Single and paired edits to a nanobody against a carboxymuconolactone decarboxylase-like protein

The target is a carboxymuconolactone decarboxylase-like domain-containing protein from Micrococcales.

Target sequence: MMRRPLPFLDKAAPEAWDLLGEVRRAVAEQNESAGIARTTLELMYLRISQLNGCAFCVDLHHRRAVRAGAPDDQVAQLPVWRDSPSFDAVERVALLLGETVTTLPEPMVRDRDLMTARDALGEQAFAALEWSAVLMTTYNRLSVLSNHAVPGAR

Starting nanobody, numbered sequentially along its chain: QLQLVESGGGLVQAGGSLRLSCTASGSAVLMGWFRQGPGKEREFVASIFVIGGETYYADSVKGRFTISRDNAKNTLYLQMNSLKSEDTAVYYCAAFTFDRDGYLVAHWGKGTRVTVSS

Modelled complex:
Amino acid sequence: MMRRPLPFLDKAAPEAWDLLGEVRRAVAEQNESAGIARTTLELMYLRISQLNGCAFCVDLHHRRAVRAGAPDDQVAQLPVWRDSPSFDAVERVALLLGETVTTLPEPMVRDRDLMTARDALGEQAFAALEWSAVLMTTYNRLSVLSNHAVPGAR
Amino acid sequence: QLQLVESGGGLVQAGGSLRLSCTASGSAVLMGWFRQGPGKEREFVASIFVIGGETYYADSVKGRFTISRDNAKNTLYLQMNSLKSEDTAVYYCAAFTFDRDGYLVAHWGKGTRVTVSS
């Protein structure tokens, strides 16, 4: 007897999904206005997707990172970026921010790390990256909880 | 111990220019300028990443201020043009480093005063 699959949350709530798409567009405009490089964003998205265990999102953002010009060694070493020489300072600040938003460590550590990243980037770029990280986590959870399949080579 | 020494502050009339300098005793991955006006909290002005040269500016200073570095002198600059009375503040140099665990750590100078008179 086949079990009934979990709903695709995007299809189960199409109006909410459409409104989330408008939020995504607004956040993308903020990233552009702040001058954040596409490779930096995709590396952060890929790392957040790894932490949240979203296979579909990992596949998507891996491909987008490569298309944006991320070298193979950056992509391969991303899970250990802190120990890798392949990431520049801007990328490391974005990855630190992305991990902090995703894992929400204890308040003292979280507030220190967030405030230091804000000081490094200024409020505009920091807010754009923080919103991007929160939004990426949202998409990761929608995909995981909807039991989305990883897009095949089909 | 990373040490930061600012200079170049002073009194200037509105519409005028000043150039601030900050010399660092050691290496940083990015450096920046902050300011604290009378009765206000310290706010971000501009930052620059040392290797790639990426710059970020507060909206209030875009087009008027330019951040730059002289790598040979390990010196950070802020060229401030078209100064306004709202730019009156103590300006602080900051340098950022990664610690052994990969966390970003800020180091602060003692500040240099800029007064813009109308």

Every structure and binding effect described here is computed rather than measured.

1. For Y56→L, the prediction is that binding falls far below that of the starting design, the first incumbent. The binder's Y56 lies against target L121 and A125, whereas the leucine variant cannot be placed on the target with confidence. Leucine is hydrophobic but shorter and branched, which suggests that this patch needs the reach or flat face of a ring. The incumbent stays.

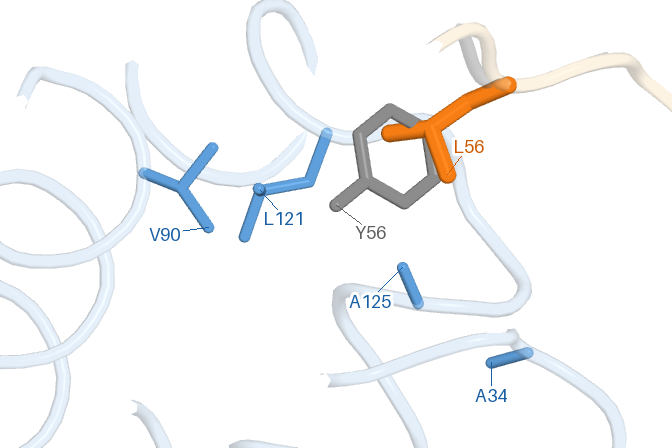
Y56→L, with the old side chain in gray, the new one in orange, and target A34, V90, L121 and A125 in blue. Each close-up shows one of several predicted models, with close polar atoms joined by dashes; the text goes by what most predictions agree on, which may be fewer bonds.

2. Following L30→E, the modelled complex is far less stable, and the edit is dropped. In the incumbent, the binder's L30 rests on target A120; with glutamate there, no reliable arrangement of the two proteins emerges. An alanine methyl group offers a carboxylate nothing in exchange for its lost water, so the edit probably spoils a nonpolar contact.

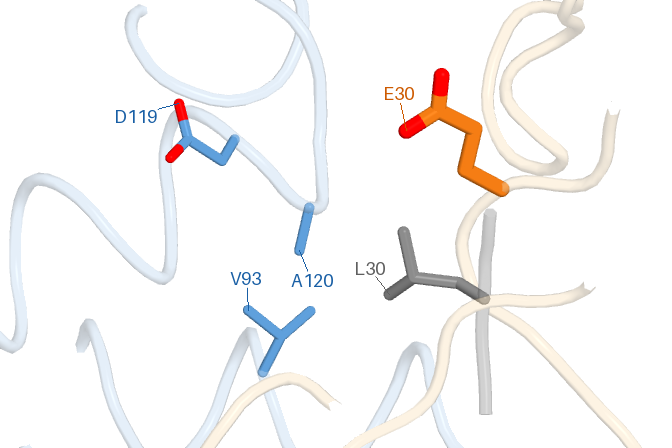
L30→E, shown with target V93, D119 and A120.

3. Introducing F49→Y + Y103→R into the binder greatly lowers its predicted affinity. Before the edits, F49 sits in a hydrophobic cluster of target A89, V90, V93 and L121, and Y103 lies against target L96 and D113. Afterwards the binding geometry is uncertain. A hydroxyl may be hard to bury in the cluster, and arginine may cover L96 poorly despite the acid nearby, but the two effects cannot be separated. Neither edit is kept.

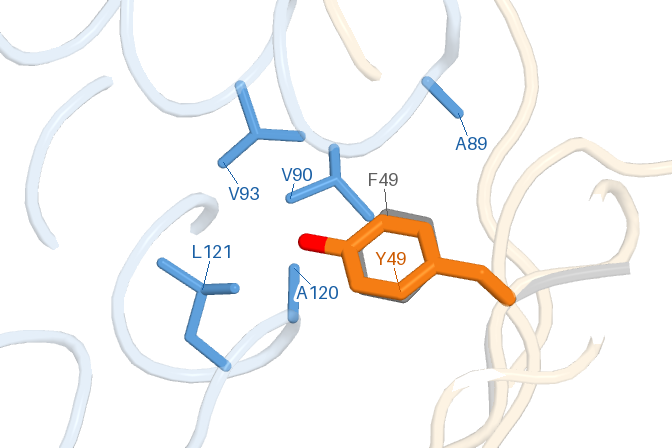
F49→Y, laid onto the earlier design's pose, with target A89, V90, V93, A120 and L121.

4. Our model estimates that F49→Y + F96→E sharply diminishes binding. Besides altering the ring in the same hydrophobic cluster, this step replaces the binder's F96, which contacts target T116 and D119. The variant has no dependable placement, though glutamate could plausibly be repelled by D119. Both pairs containing F49→Y fare badly, which casts suspicion on that edit without isolating it. The incumbent is unchanged.

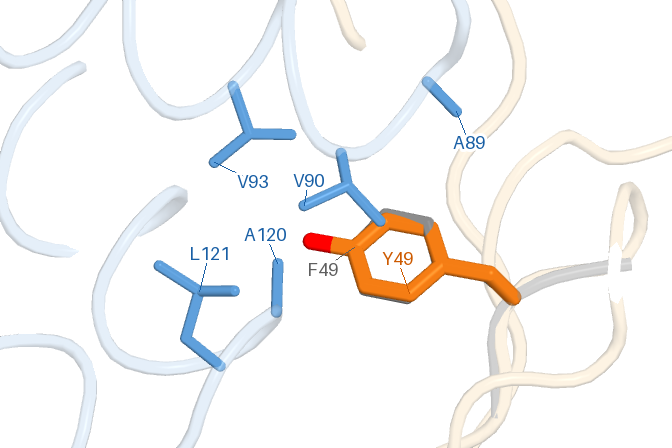
F49→Y superimposed on the earlier design's pose, beside target A89, V90, V93, A120 and L121.

5. The computed effect of F96→R is roughly neutral for binding. Where the binder's phenylalanine meets target T116 and D119, arginine holds no persistent contact, and the nanobody sits differently on the target. A salt bridge to D119 might seem available, but none is seen. Because the pose changes, the tie does not show that arginine can do the ring's job. The incumbent keeps F96.

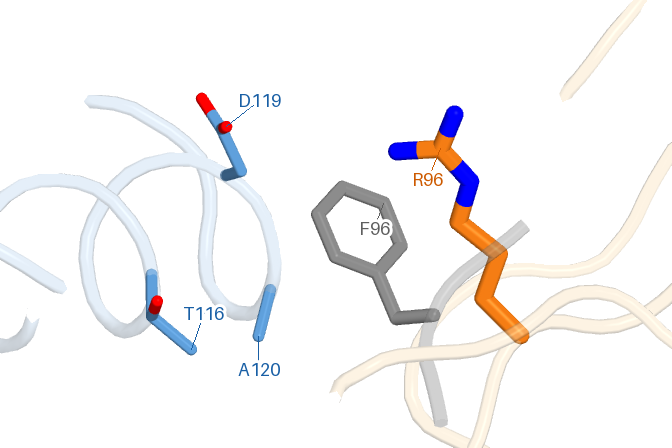
F96→R, shown with target T116, D119 and A120.

6. The expected effect of Y56→N is that binding gets much weaker. The binder gives up the ring that covers target L121 and A125, and the resulting complex is too uncertain to interpret. A small polar amide thus fares poorly, as the nonpolar leucine does in step 1. The simplest inference is that size and aromatic shape matter at this position, and Y56 is retained.

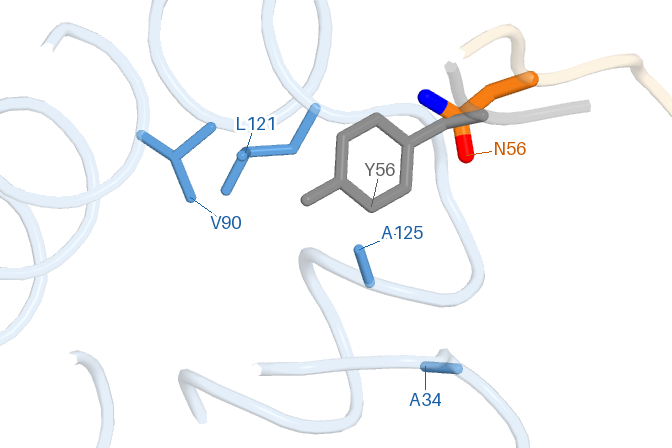
Y56→N, shown with target A34, V90, L121 and A125.

7. For F96→Y, the prediction is that binding goes down. The binder's F96 presses on target T116 and D119, but tyrosine only grazes D119. Elsewhere, the binder's Y103 gains a hydrogen bond to target R112, which does not make up the difference. The added hydroxyl may keep the ring from seating as closely as before. The edit is not carried forward.

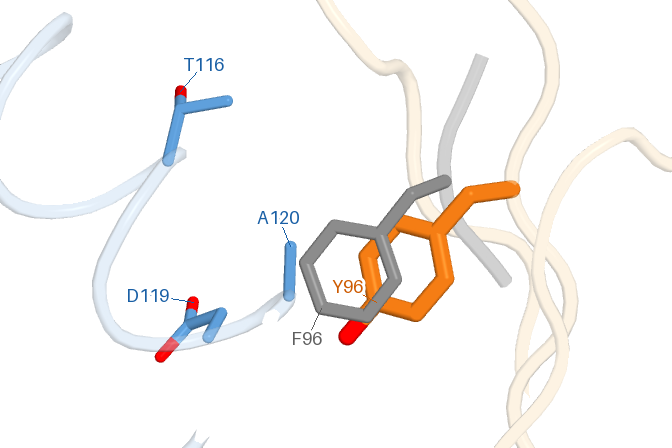
F96→Y, shown with target T116, D119 and A120.

8. Following V29→Y, the complex is predicted to be much less stable. The binder's V29 touches target A89 in the incumbent, while the tyrosine variant finds no well-defined position on the target. A compact side chain meeting an alanine implies a close approach to the helix, so there may be too little room for a ring. Valine stays.

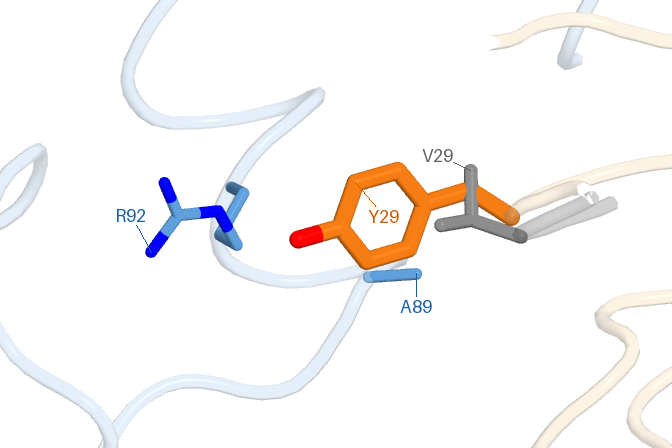
V29→Y, laid onto the earlier design's pose, with target A89 and R92.

9. Introducing L30→N into the binder lowers its computed affinity. The leucine contact with target A120 disappears, asparagine forms no lasting replacement, and the nanobody adopts another pose. Since this neutral amide also does worse than leucine, charge alone is unlikely to explain step 2. Both results fit a preference for a nonpolar side chain here, and the starting design remains the incumbent.

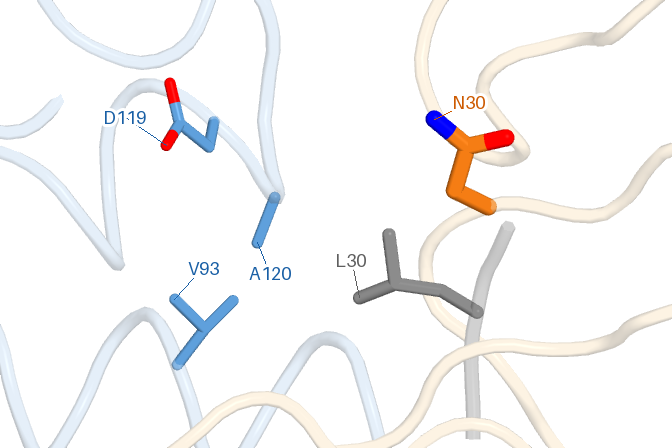
L30→N, shown with target V93, D119 and A120.

10. Our model estimates that I51→D boosts binding. Neither isoleucine nor aspartate at this binder position is in steady contact with the target, so the contacts do not explain the gain. Aspartate might suit an exposed site better or influence the shape of its loop, but these are conjectures. The variant carrying D51 becomes the incumbent.

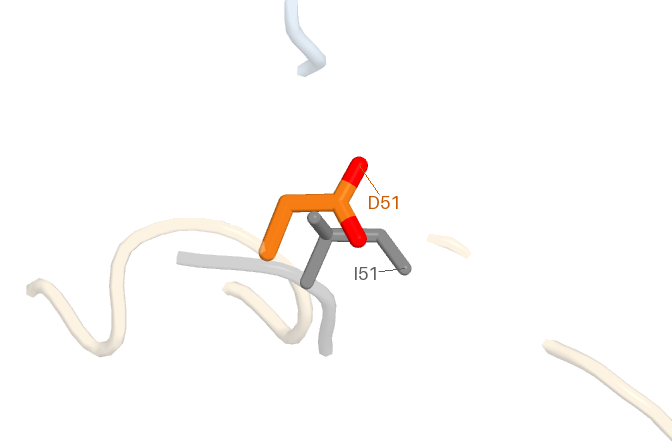
I51→D, with no target residue near enough to be drawn.

11. The modelled effect of L30→R + L104→D is strongly unfavorable for binding. In the incumbent, the binder's L30 and L104 rest on target A120 and T116 respectively, one helical turn apart. With both leucines replaced by charged residues, no trustworthy pose is found. Loss of nonpolar cover on this helix would agree with the other edits at position 30, although the share due to L104→D is unknown. Both edits are discarded.

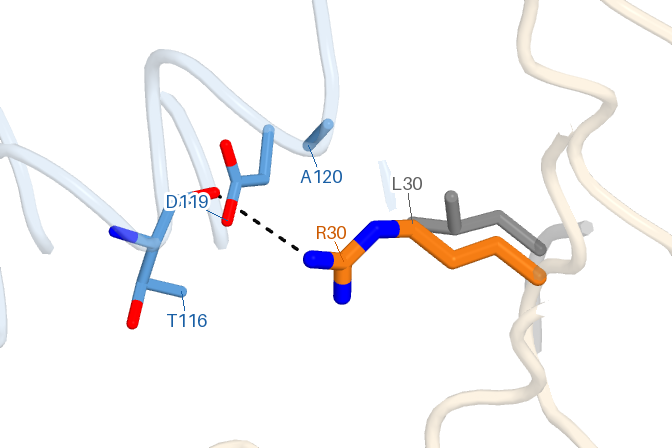
L30→R, shown with target T116, D119 and A120.

12. The expected effect of A28→T + E54→T is that binding gets stronger. Binder position 28 has no consistent target contact before or after. The binder's E54 holds a negative charge near target D88, whereas T54 is neutral and lies against target V90. Relief of that repulsion is a reasonable explanation, though the pairing leaves the credit unassigned. The gain comes despite a lost contact between binder Y103 and target R112, and both edits join D51 in the incumbent.

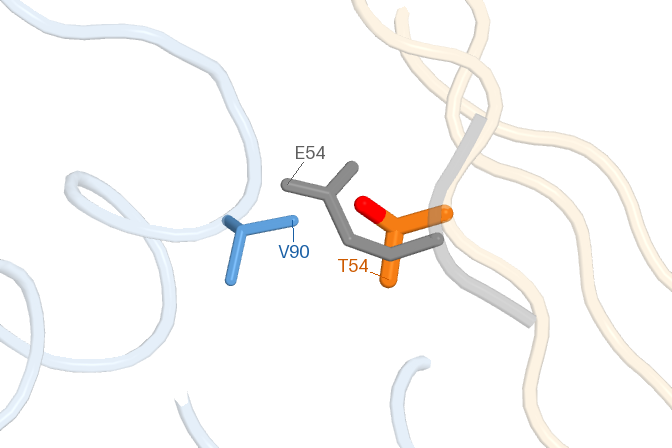
E54→T, shown with target V90.

13. For V29→I, the prediction is that binding drops steeply. In the present incumbent, the binder's V29 only brushes target A89. Isoleucine makes fuller contact with that alanine, but the binder's F98 loses its own contact with it. One extra methylene may be enough to displace a more useful neighbor. Together with the tyrosine in step 8, this suggests a tight size limit, and V29 is kept.

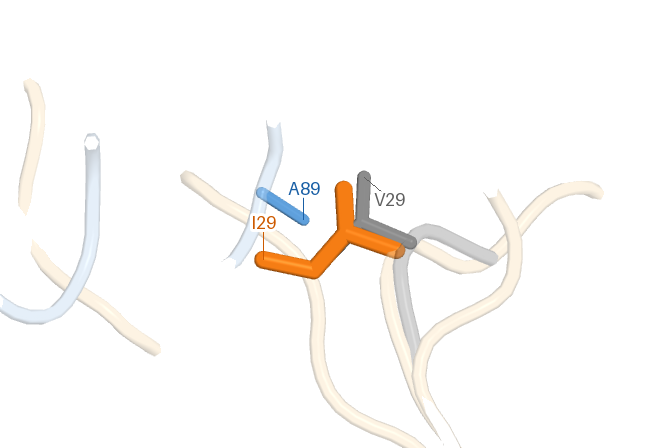
V29→I, shown with target A89.

14. Following G52→T, the modelled complex is more stable. The binder's G52 makes no sustained contact, whereas threonine settles against target D88. The adjacent binder residue D51 also gains a hydrogen bond to the backbone of target A89, at the price of approaching the like-charged D88. The new packing and hydrogen bond appear to outweigh that repulsion, perhaps helped by a less flexible loop. T52 is added to the incumbent.

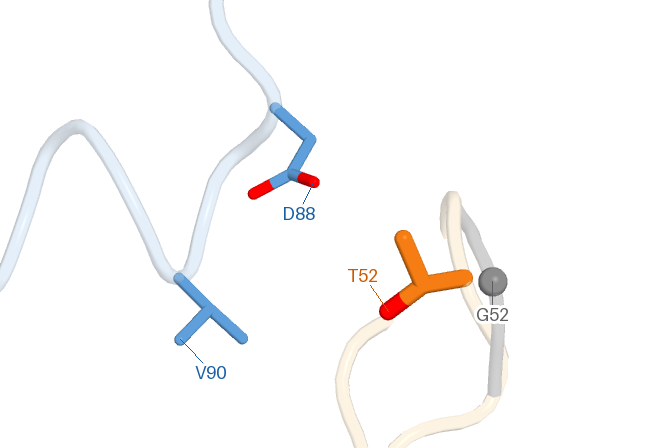
G52→T, shown with target D88 and V90.

15. Introducing D51→L + T54→F into the binder lowers its predicted affinity by a wide margin. In the incumbent, D51 hydrogen-bonds to the backbone of target A89 and T54 meets target V90; the variant's placement is unresolved. Leucine removes the charge near target D88 but has no side-chain group for hydrogen bonding, and phenylalanine may be too bulky beside V90. Either edit or both could be responsible, and neither is adopted.

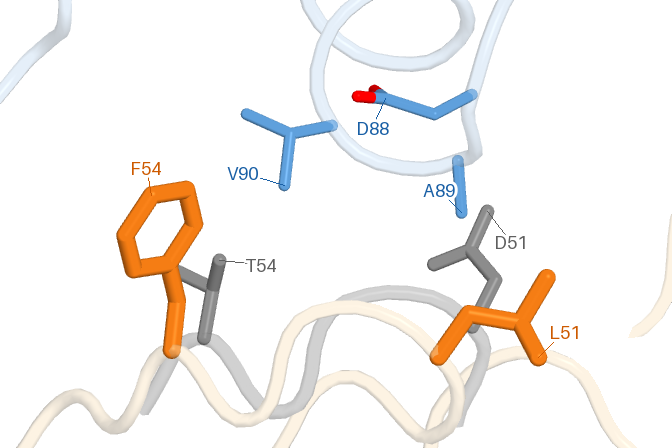
D51→L + T54→F, shown with target D88, A89 and V90.

The best design in the series is the incumbent from step 14, which carries A28→T + I51→D + G52→T + E54→T. Its interface is modelled with confidence, and it is predicted to bind far better than the starting nanobody.

Final sequence: QLQLVESGGGLVQAGGSLRLSCTASGSTVLMGWFRQGPGKEREFVASIFVDTGTTYYADSVKGRFTISRDNAKNTLYLQMNSLKSEDTAVYYCAAFTFDRDGYLVAHWGKGTRVTVSS

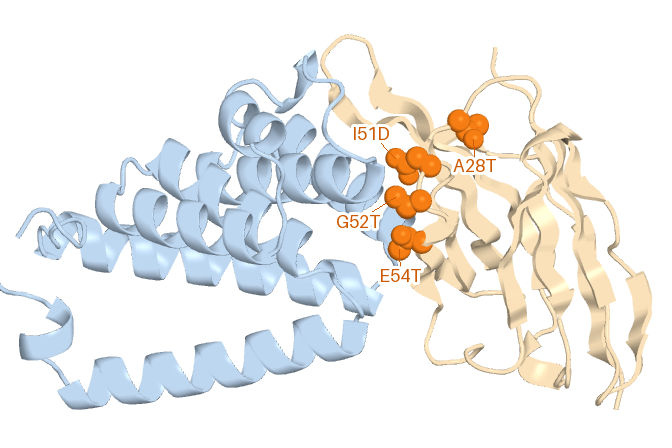
The whole final complex, with the target in pale blue, the binder in pale orange, and the side chains that differ from the start as orange spheres.

Against this target, the predictions favor closely fitted aromatic and aliphatic side chains over a largely helical surface. The binder's F49 occupies the cluster of target A89, V90, V93 and L121, its Y56 covers L121 and A125, and its L30 meets A120. Its F96 lies across target T116, D119 and A120. Single edits support a ring at position 56, a nonpolar residue at 30, and phenylalanine over tyrosine at 96, where arginine ties but in a different pose. The case for keeping binder F49, Y103 and L104 rests on their contacts and on paired edits.

Other parts of the modelled interface go untested. These are the packing of binder F34 on target D119, F44 on L121 and G122, and F98 on A89 and R92, along with hydrogen bonds from binder S47, K62 and the D101 backbone to the target's A120 backbone, Q124 and R82, respectively.

Beside target D88, A89 and V90, the predictions favor short polar side chains on the binder: aspartate at 51 and threonine at 52 and 54, the last assessed together with T28. A nearby like charge appears tolerable when it comes with a hydrogen bond and added packing. The predictions argue against enlarging binder V29, making position 30 polar or charged, trading the ring at 56 for a smaller group, adding a hydroxyl to F96, and placing large hydrophobic residues at 51 and 54 together.